Designing a minibinder for a bacterial SnoaL-like domain-containing protein

Target sequence: MEAVNKQLLRHVYGEISKGNVQPLLDSLADDVEWTIIGSTALSGTSRGKQEVIDKLLKPIRARLADGPIVFQPERFIAEGEYVVMQAKGRATALSGKPYNNTYCIVCRIVDGKVKEMIDYVDTELITTALGA

Starting binder sequence: SEEEDEELERRLEAIIDALDEGDREKVKELIRELIESIRRFGGSNILFVLSIMLNTDDAEFNRRQVRRMLRRVRRRRRRRRRHR

Folding the sequences together gives this model.
């Protein structure tokens, strides 16, 4: 269970890094909750797949230049249903500024589906690089 | 490359045709084929948007996105001809 859940998250973010978000979208439970911490324009909780697409994925993509966020995982920690990934990201904002955030993503996986995801990130960088 | 852009344009035109015909299954099939075709070469914006399109039945959103992609590839091909 824990090893399988780590591999799911590794696969999802590996594919995102190649520009393929389909494994991410396939992994989301219908009732997923995805939170970005803080009080930026991108911060808050999206509930359900359509809200994640409309309120999280599309707004982030709209603020980035062409090219995926490339995630370089540094550590996976799993206990029970939870997997935590620490990673560095590399991307370019639409303004041309670097958007190289640091991620501690807490993910709850149940029966092979992501039920919860919380992005602990540098929220100042969201504001200064993405204009949020 | 010009060959990749020509193929991309052809595939995007096919998706528009399927959308205009209202053939939702054909649209999904063509999108899957396009994703597989460009996974190793394509820009992440295209792959991201195509993946979103597979997860929605919003024909107006899908048509709008394909038209944007077409404009970009057609513009890129025109610029390449001017700089020869």
């Amino acid at each position: 269970m824990e090893a399988v859940n780590k591999q799911l998250l590794r696969h999802v973010y590996g594919e995102i890094s190649k520009g393929n978000v389909q494994p991410l979208l396939d992994s989301l439970a219908d009732d997923v909750e995805w939170t970005i911490i803080g009080s930026t324009a991108l911060s808050g909780t999206s509930r359900g797949k359509q809200e994640v697409i409309d309120k999280l994925l599309k707004p982030i993509r709209a603020r980035l230049a062409d090219g995926p966020i490339v995630f370089q995982p540094e550590r996976f920690i799993a206990e029970g249903e939870y997997v935590v990934m620490q990673a560095k990201g590399r991307a370019t904002a639409l303004s041309g500024k670097p958007y190289n955030n640091t991620y501690c993503i807490v993910c709850r996986i149940v029966d092979g589906k992501v039920k919860e995801m919380i992005d602990y990130v540098d929220t100042e960088l969201i504001t200064t690089a993405l204009g949020a | 490359s010009e060959e990749e852009d020509e193929e991309l344009e052809r595939r995007l035109e096919a998706i528009i045709d399927a959308l205009d015909e209202g053939d939702r299954e054909k649209v999904k099939e063509l999108i899957r084929e396009l994703i597989e075709s460009i996974r190793r070469f394509g820009g992440s914006n295209i792959l991201f948007v195509l993946s979103i399109m597979l997860n929605t039945d919003d024909a107006e959103f899908n048509r709008r996105q394909v038209r944007r992609m077409l404009r970009r590839v057609r513009r890129r091909r025109r610029r390449r001809r001017r700089h020869r």

All structures and effects on binding described here are computed predictions, not measurements.

What does L47D, in the binder's third helix, do?

It is predicted to be harmless. Leu47 only grazes the target's Lys18 and Gly19, while aspartate rests against target Gly19 and Asn20. This loop seems to accept an acid without rewarding it, and the starting design remains the running best.

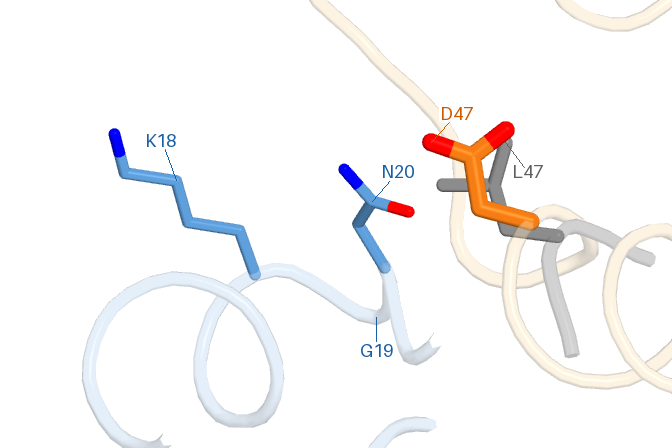
L47D near target Lys18, Gly19 and Asn20, with the old side chain gray, the new one orange and target residues blue. These views use one predicted model apiece and draw its polar contacts as dashes; the text counts only contacts that most of the models share.

How does N55Q, further along that helix, fare?

Predicted binding is weaker, and the replacement is dropped. Asn55 hydrogen bonds to the target's Gln22 and lies against its Leu25. The longer amide may not fit this arrangement, but the variant cannot be placed reliably enough to tell.

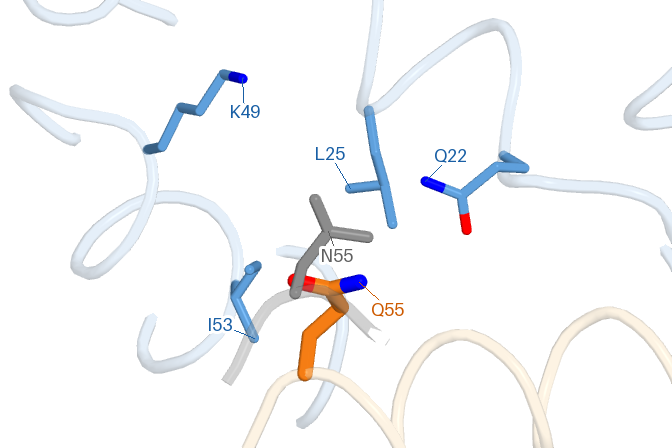
N55Q with target Gln22, Leu25, Lys49 and Ile53.

What about R39H, in the second helix?

Predicted binding is unchanged, so the running best stays. Arg39 brushes the target's Glu15 and Asn20, and histidine makes no lasting contact, which suggests that the arginine contributes little.

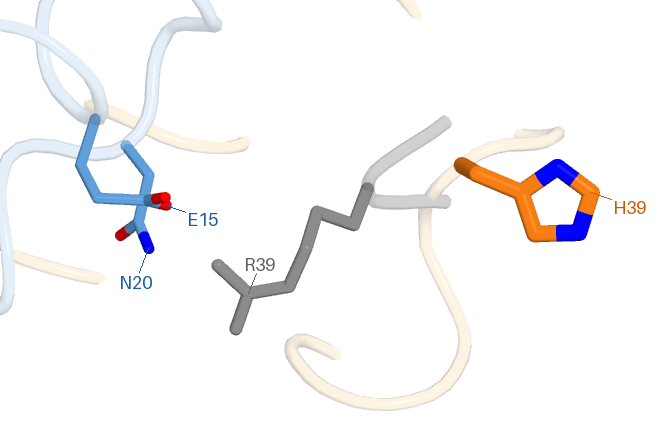
R39H with target Glu15 and Asn20.

What follows from S51I, in the third helix?

Predicted binding is stronger, and this variant becomes the running best. Ser51 only skims the target's Asn20, Val21, Gln22 and Leu25, whereas isoleucine settles against Asn20 and Val21. A larger hydrophobic side chain probably covers the valine better than a small hydroxyl can. Elsewhere, binder Asn45 trades its hydrogen bond to target Arg61 for a backbone bond with Gly67, and binder Asp58 gains a salt bridge to target Lys58.

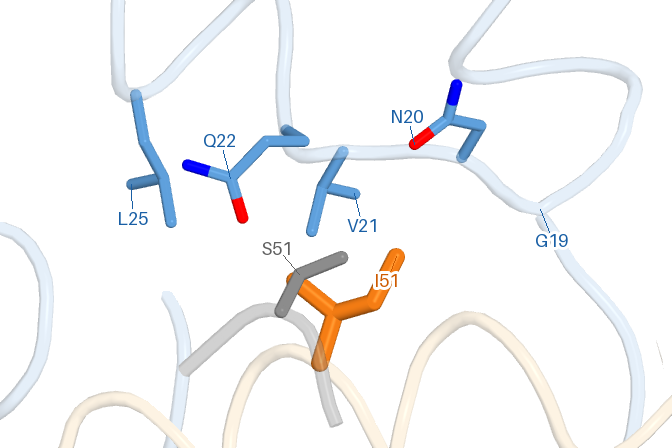
S51I with target Gly19, Asn20, Val21, Gln22 and Leu25.

What happens when R39Q, I46S, I52V and R68H come together?

The set is predicted to be harmless and is not kept. Binder position 39 loses a hydrogen bond to target Asn20, while positions 46 and 68 give up only faint contacts. The shorter Val52 meets the target's Ile53 instead of its Leu57 and Lys58, perhaps swapping one nonpolar contact for another.

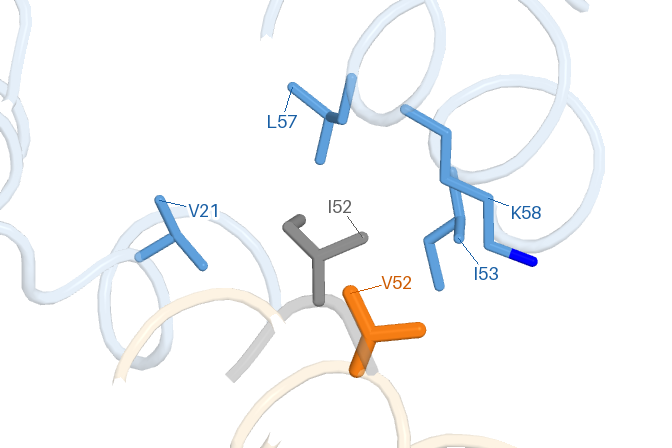
I52V with target Val21, Ile53, Leu57 and Lys58.

And the combination of N45Y, L47F, V49T and Q65L?

Predicted binding holds level, leaving the running best in place. Tyr45 still lies against the target's Asp66 and Gly67, though without the backbone bond, and Phe47 touches target Gly19 and Asn20 as leucine does. Thr49 loosens its hold on target Arg61, which Leu65 just reaches. The aromatic rings seem to find no additional surface.

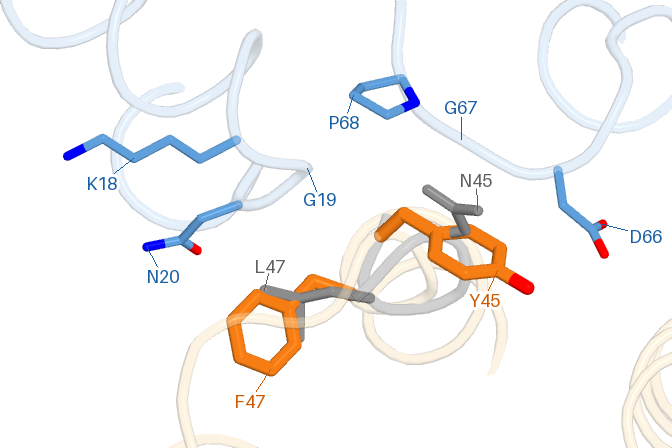
L47F and N45Y with target Lys18, Gly19, Asn20, Asp66, Gly67 and Pro68.

How do I46A, L47H, F48Y and Q65E act as a group?

They are predicted to be harmless and are left behind. Tyr48 keeps phenylalanine's contacts with the target's Val21 and Arg61, but exchanges a backbone bond with Gly19 for a hydrogen bond to the Leu57 backbone. His47 retains only target Asn20, and Ala46 and Glu65 have no stable partner. Gains and losses may cancel.

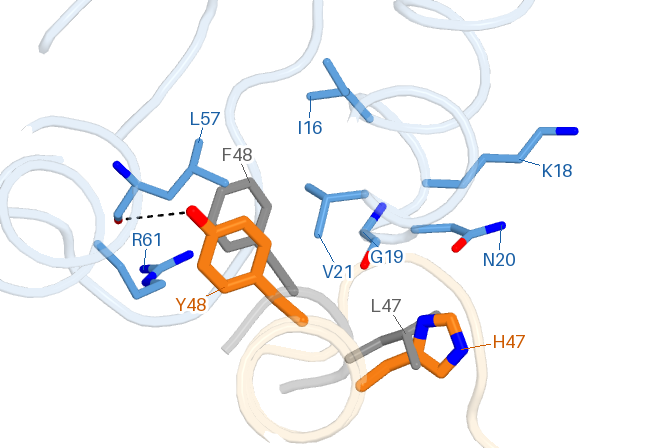
F48Y and L47H with target Ile16, Lys18, Gly19, Asn20, Val21, Leu57 and Arg61.

What does N45Q do near the start of the third helix?

Predicted binding stays the same, as does the running best. Glutamine loses contact with the target's Asp66 but preserves the bond to Gly67. That bond joins two backbones, so side chain length may matter little.

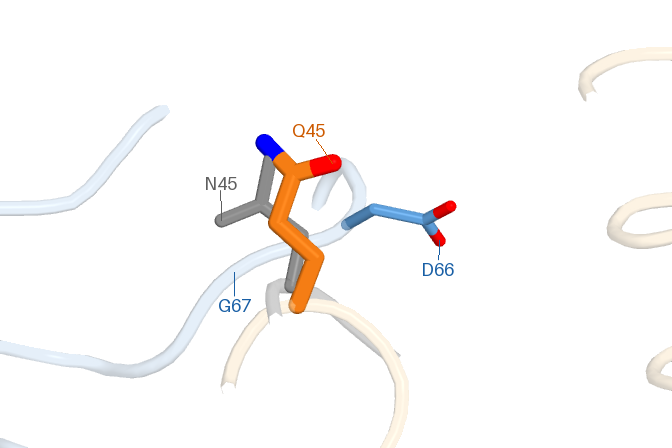
N45Q with target Asp66 and Gly67.

What is the effect of L47K?

This replacement is predicted to be harmful and is discarded. Leu47 rests on the target's Gly19 and Asn20, but the lysine variant has no dependable placement. Since aspartate, phenylalanine and histidine all appear in tolerated variants, repulsion from the nearby target Lys18 is a plausible cause.

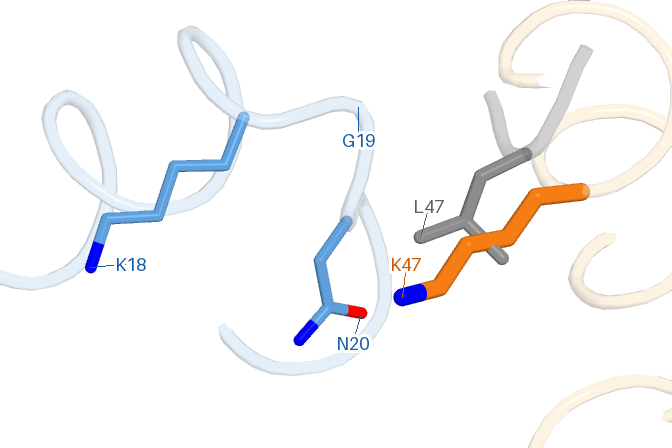
L47K with target Lys18, Gly19 and Asn20.

What comes of N55A?

Predicted binding weakens, so Asn55 stays. Alanine hardly reaches the target's Leu25, which asparagine lies against. The binder shifts, losing the backbone bonds from its Asn45 to target Gly67 and from its Phe48 to target Gly19, despite new contacts elsewhere. A methyl group may be too small to steady this end of the helix.

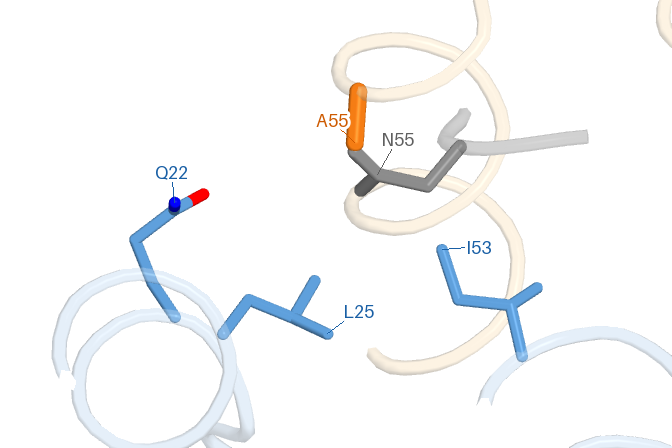
N55A with target Gln22, Leu25 and Ile53.

How does D58Q, in the loop after the third helix, turn out?

It is predicted to be harmless and is not adopted. The salt bridge from Asp58 to the target's Lys58 gives way to hydrogen bonds with target Asp54 and Lys58. A neutral amide can both donate and accept such bonds, which may make up for the lost charge.

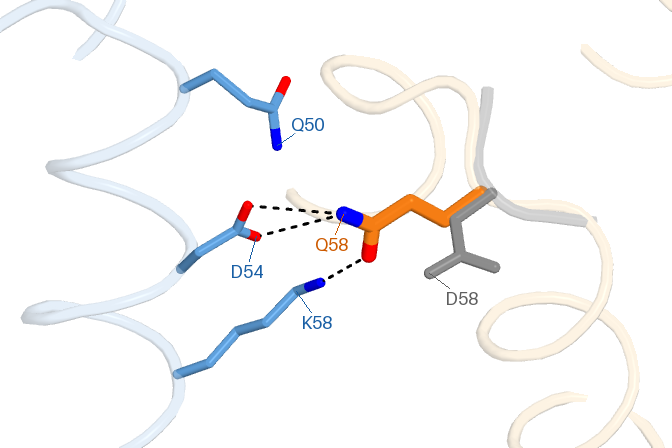
D58Q with target Gln50, Asp54 and Lys58, the old binder laid onto the new pose.

What does F48M do in the third helix?

The replacement is predicted to be helpful and joins S51I in the running best. Like phenylalanine, Met48 touches the target's Gly19, Val21 and Arg61 and bonds to the Gly19 backbone. The differences lie nearby: binder Ile52 reaches target Arg61, and binder Asn55 leaves target Leu25 for Ile53 and a backbone hydrogen bond to Gln50. A slim, flexible side chain may let the helix seat better than a rigid ring does.

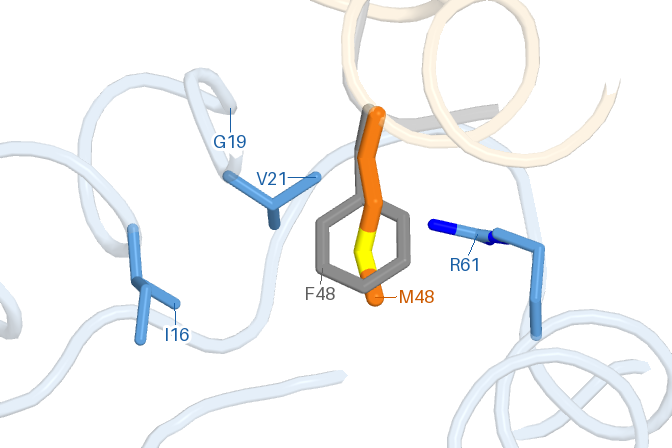
F48M with target Ile16, Gly19, Val21 and Arg61.

What about F61Y, in the fourth helix?

Predicted binding strengthens, and Tyr61 is carried forward. Both rings lie against the target's Lys58, and the hydroxyl shows no new bond, so local contacts do not explain the gain. Elsewhere, binder Met48 picks up target Leu57 and binder Ile51 picks up target Gln22, while some other contacts lapse.

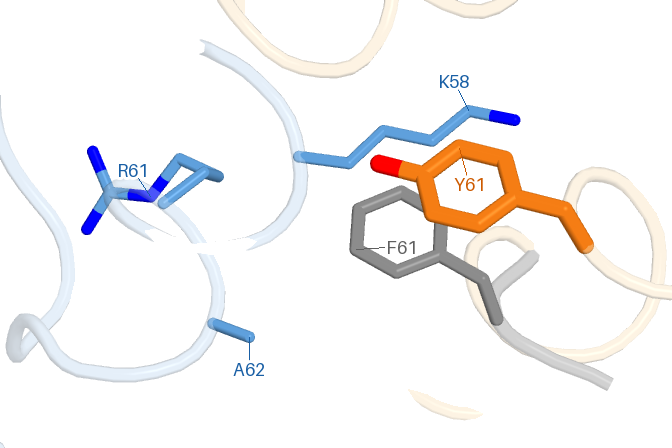
F61Y with target Lys58, Arg61 and Ala62.

How does S44T, at the start of the third helix, compare?

It is predicted to be harmless, and the running best keeps serine. Threonine turns a glancing touch on the target's Lys18 into a closer contact, but a methyl group against a flexible lysine probably adds little.

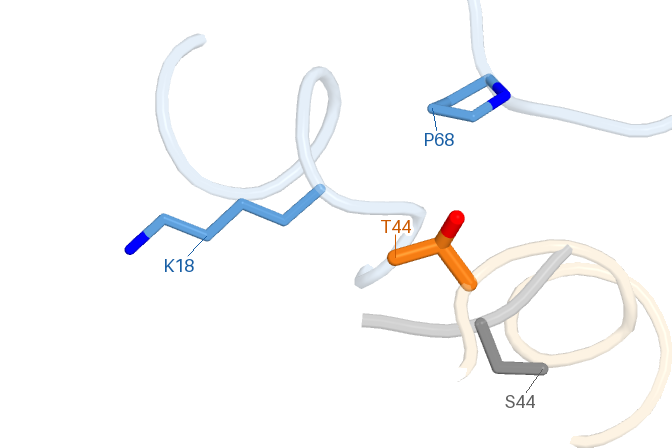
S44T with target Lys18 and Pro68.

What do V49A, Y61F, R64K and Q65M do together?

Predicted binding is stronger, and the whole set enters the running best. Met65 reaches the target's Ala62, where glutamine has no stable partner. The restored Phe61 touches target Arg61 as well as Lys58, Ala49 keeps valine's contact with that arginine, and position 64 stays disengaged. Binder Asn45 regains its backbone bond to target Gly67, while binder Asn55 parts from target Gln22 and Leu25. Broader nonpolar contact from the fourth helix could explain the gain, but no single replacement can be credited.

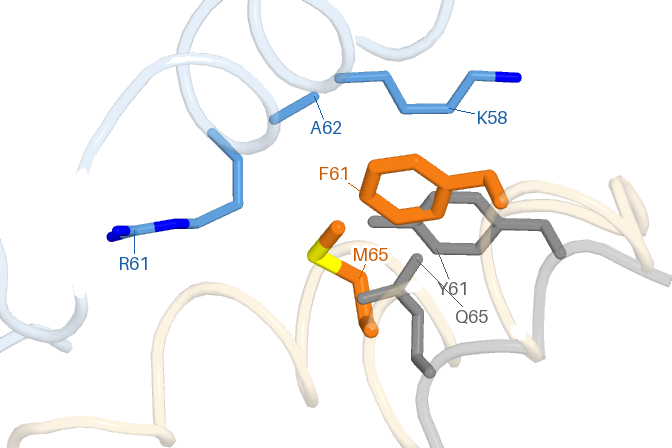
Y61F and Q65M with target Lys58, Arg61 and Ala62.

What does N45Q do on this background?

Predicted binding does not move, and Asn45 stays. Glutamine adds contact with the target's Asp66 and keeps the backbone bond to Gly67, again suggesting that either amide serves.

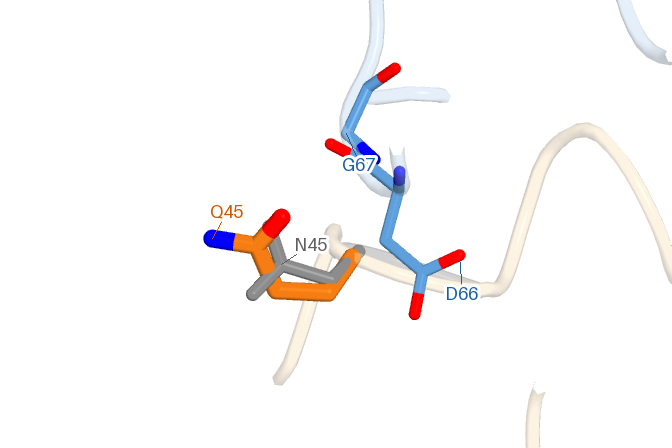
N45Q with target Asp66 and Gly67.

What if I16L, N45Q, T56S and R68E are combined?

The combination is predicted to be harmful and is set aside. Arg68 hydrogen bonds to the backbone of the target's Ala62 and Leu64 and lies against its Leu94, and glutamate loses all of this. Ser56 hydrogen bonds to target Lys58, which threonine simply touches, Gln45 loses the backbone bond to target Gly67, and position 16 stays off the interface. Binder Asn55 also lets go of target Gln50 and Ile53.

R68E is the likeliest cause, though it is not isolated, since glutamate cannot donate hydrogen bonds to backbone carbonyls. The earlier tolerance of histidine there fits, as Arg68 only grazes the target in that design.

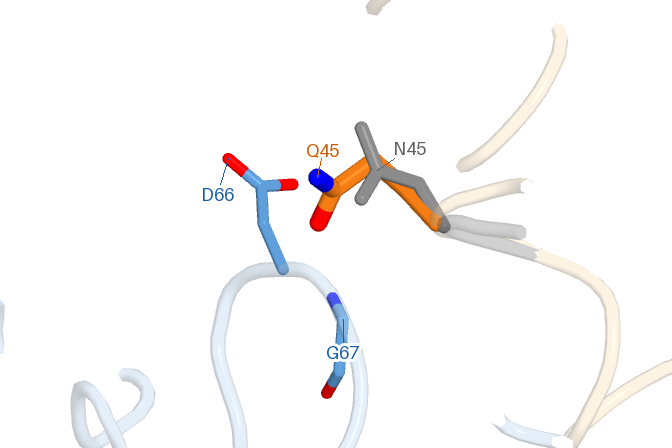
N45Q with target Asp66 and Gly67.

How does N55Q fare in the present running best?

It is predicted to be harmless here, though it is not retained. Gln55 keeps asparagine's backbone bond to the target's Gln50 and its contact with Ile53, and also reaches Leu25. Unlike in the starting design, Asn55 has no bond to target Gln22 to lose, which may explain the different result.

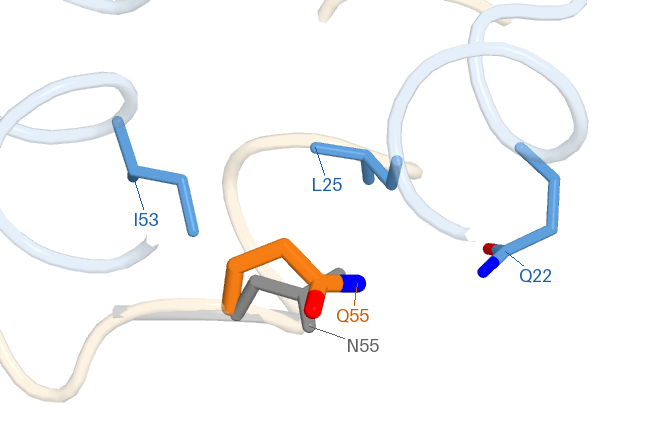
N55Q with target Gln22, Leu25 and Ile53.

What is the result of M48Q?

Predicted binding is about equal, so methionine stays. Glutamine preserves the contacts with the target's Gly19, Val21 and Arg61, including the Gly19 backbone bond, and adds a hydrogen bond to Arg61. A long, unbranched shape may count for more here than hydrophobicity.

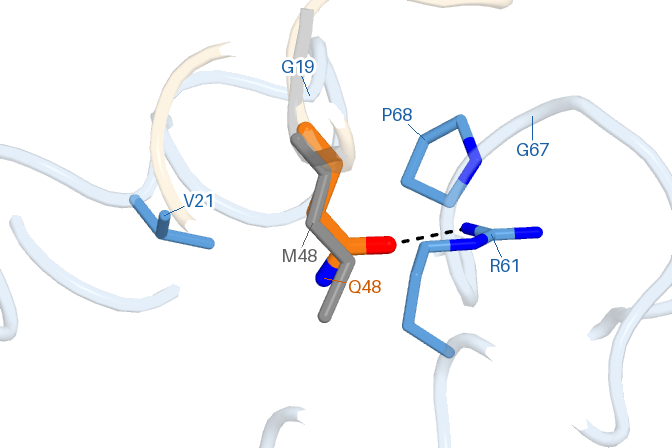
M48Q with target Gly19, Val21, Arg61, Gly67 and Pro68.

The best design overall carries F48M, V49A, S51I, R64K and Q65M, with position 61 back at phenylalanine. Its predicted binding is far stronger than that of the start, and its interface is modelled with confidence.

Final binder sequence: SEEEDEELERRLEAIIDALDEGDREKVKELIRELIESIRRFGGSNILMALIIMLNTDDAEFNRKMVRRMLRRVRRRRRRRRRHR

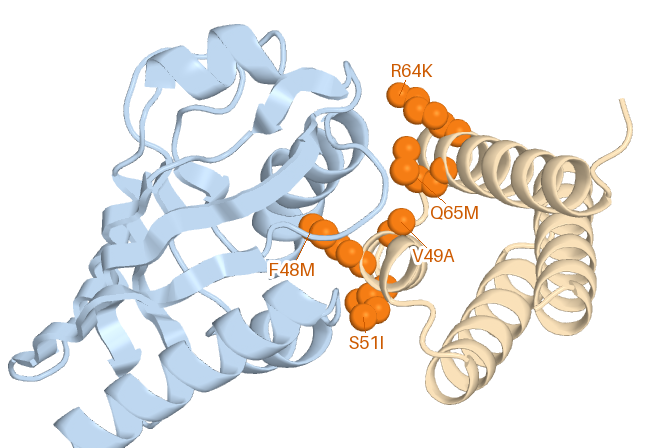
The whole final complex, with the target pale blue, the binder pale orange and side chains that differ from the start as orange spheres.

What does this target want from a binder?

The predictions favor a third helix that covers the target's Gly19 to Val21 and reaches across to its Leu57, Lys58 and Arg61. On the binder, this means a hydrophobic side chain such as isoleucine at 51, a flexible methionine or glutamine at 48, and isoleucine or perhaps valine at 52. Position 55 suits an amide beside target Gln50 and Ile53, with asparagine the safer choice. Position 45 meets target Gly67 through its backbone and accepts either amide.

Beyond that helix, the predictions favor aspartate or glutamine at binder position 58 and an aromatic ring at 61, both facing target Lys58. Met65 against target Ala62 and Arg68 against the adjoining backbone look useful, though the evidence comes from grouped replacements. Binder Arg72 forms a salt bridge with target Asp66, but its contribution is untested. The predictions argue against lysine at binder position 47, alanine at 55 and, less certainly, glutamate at 68.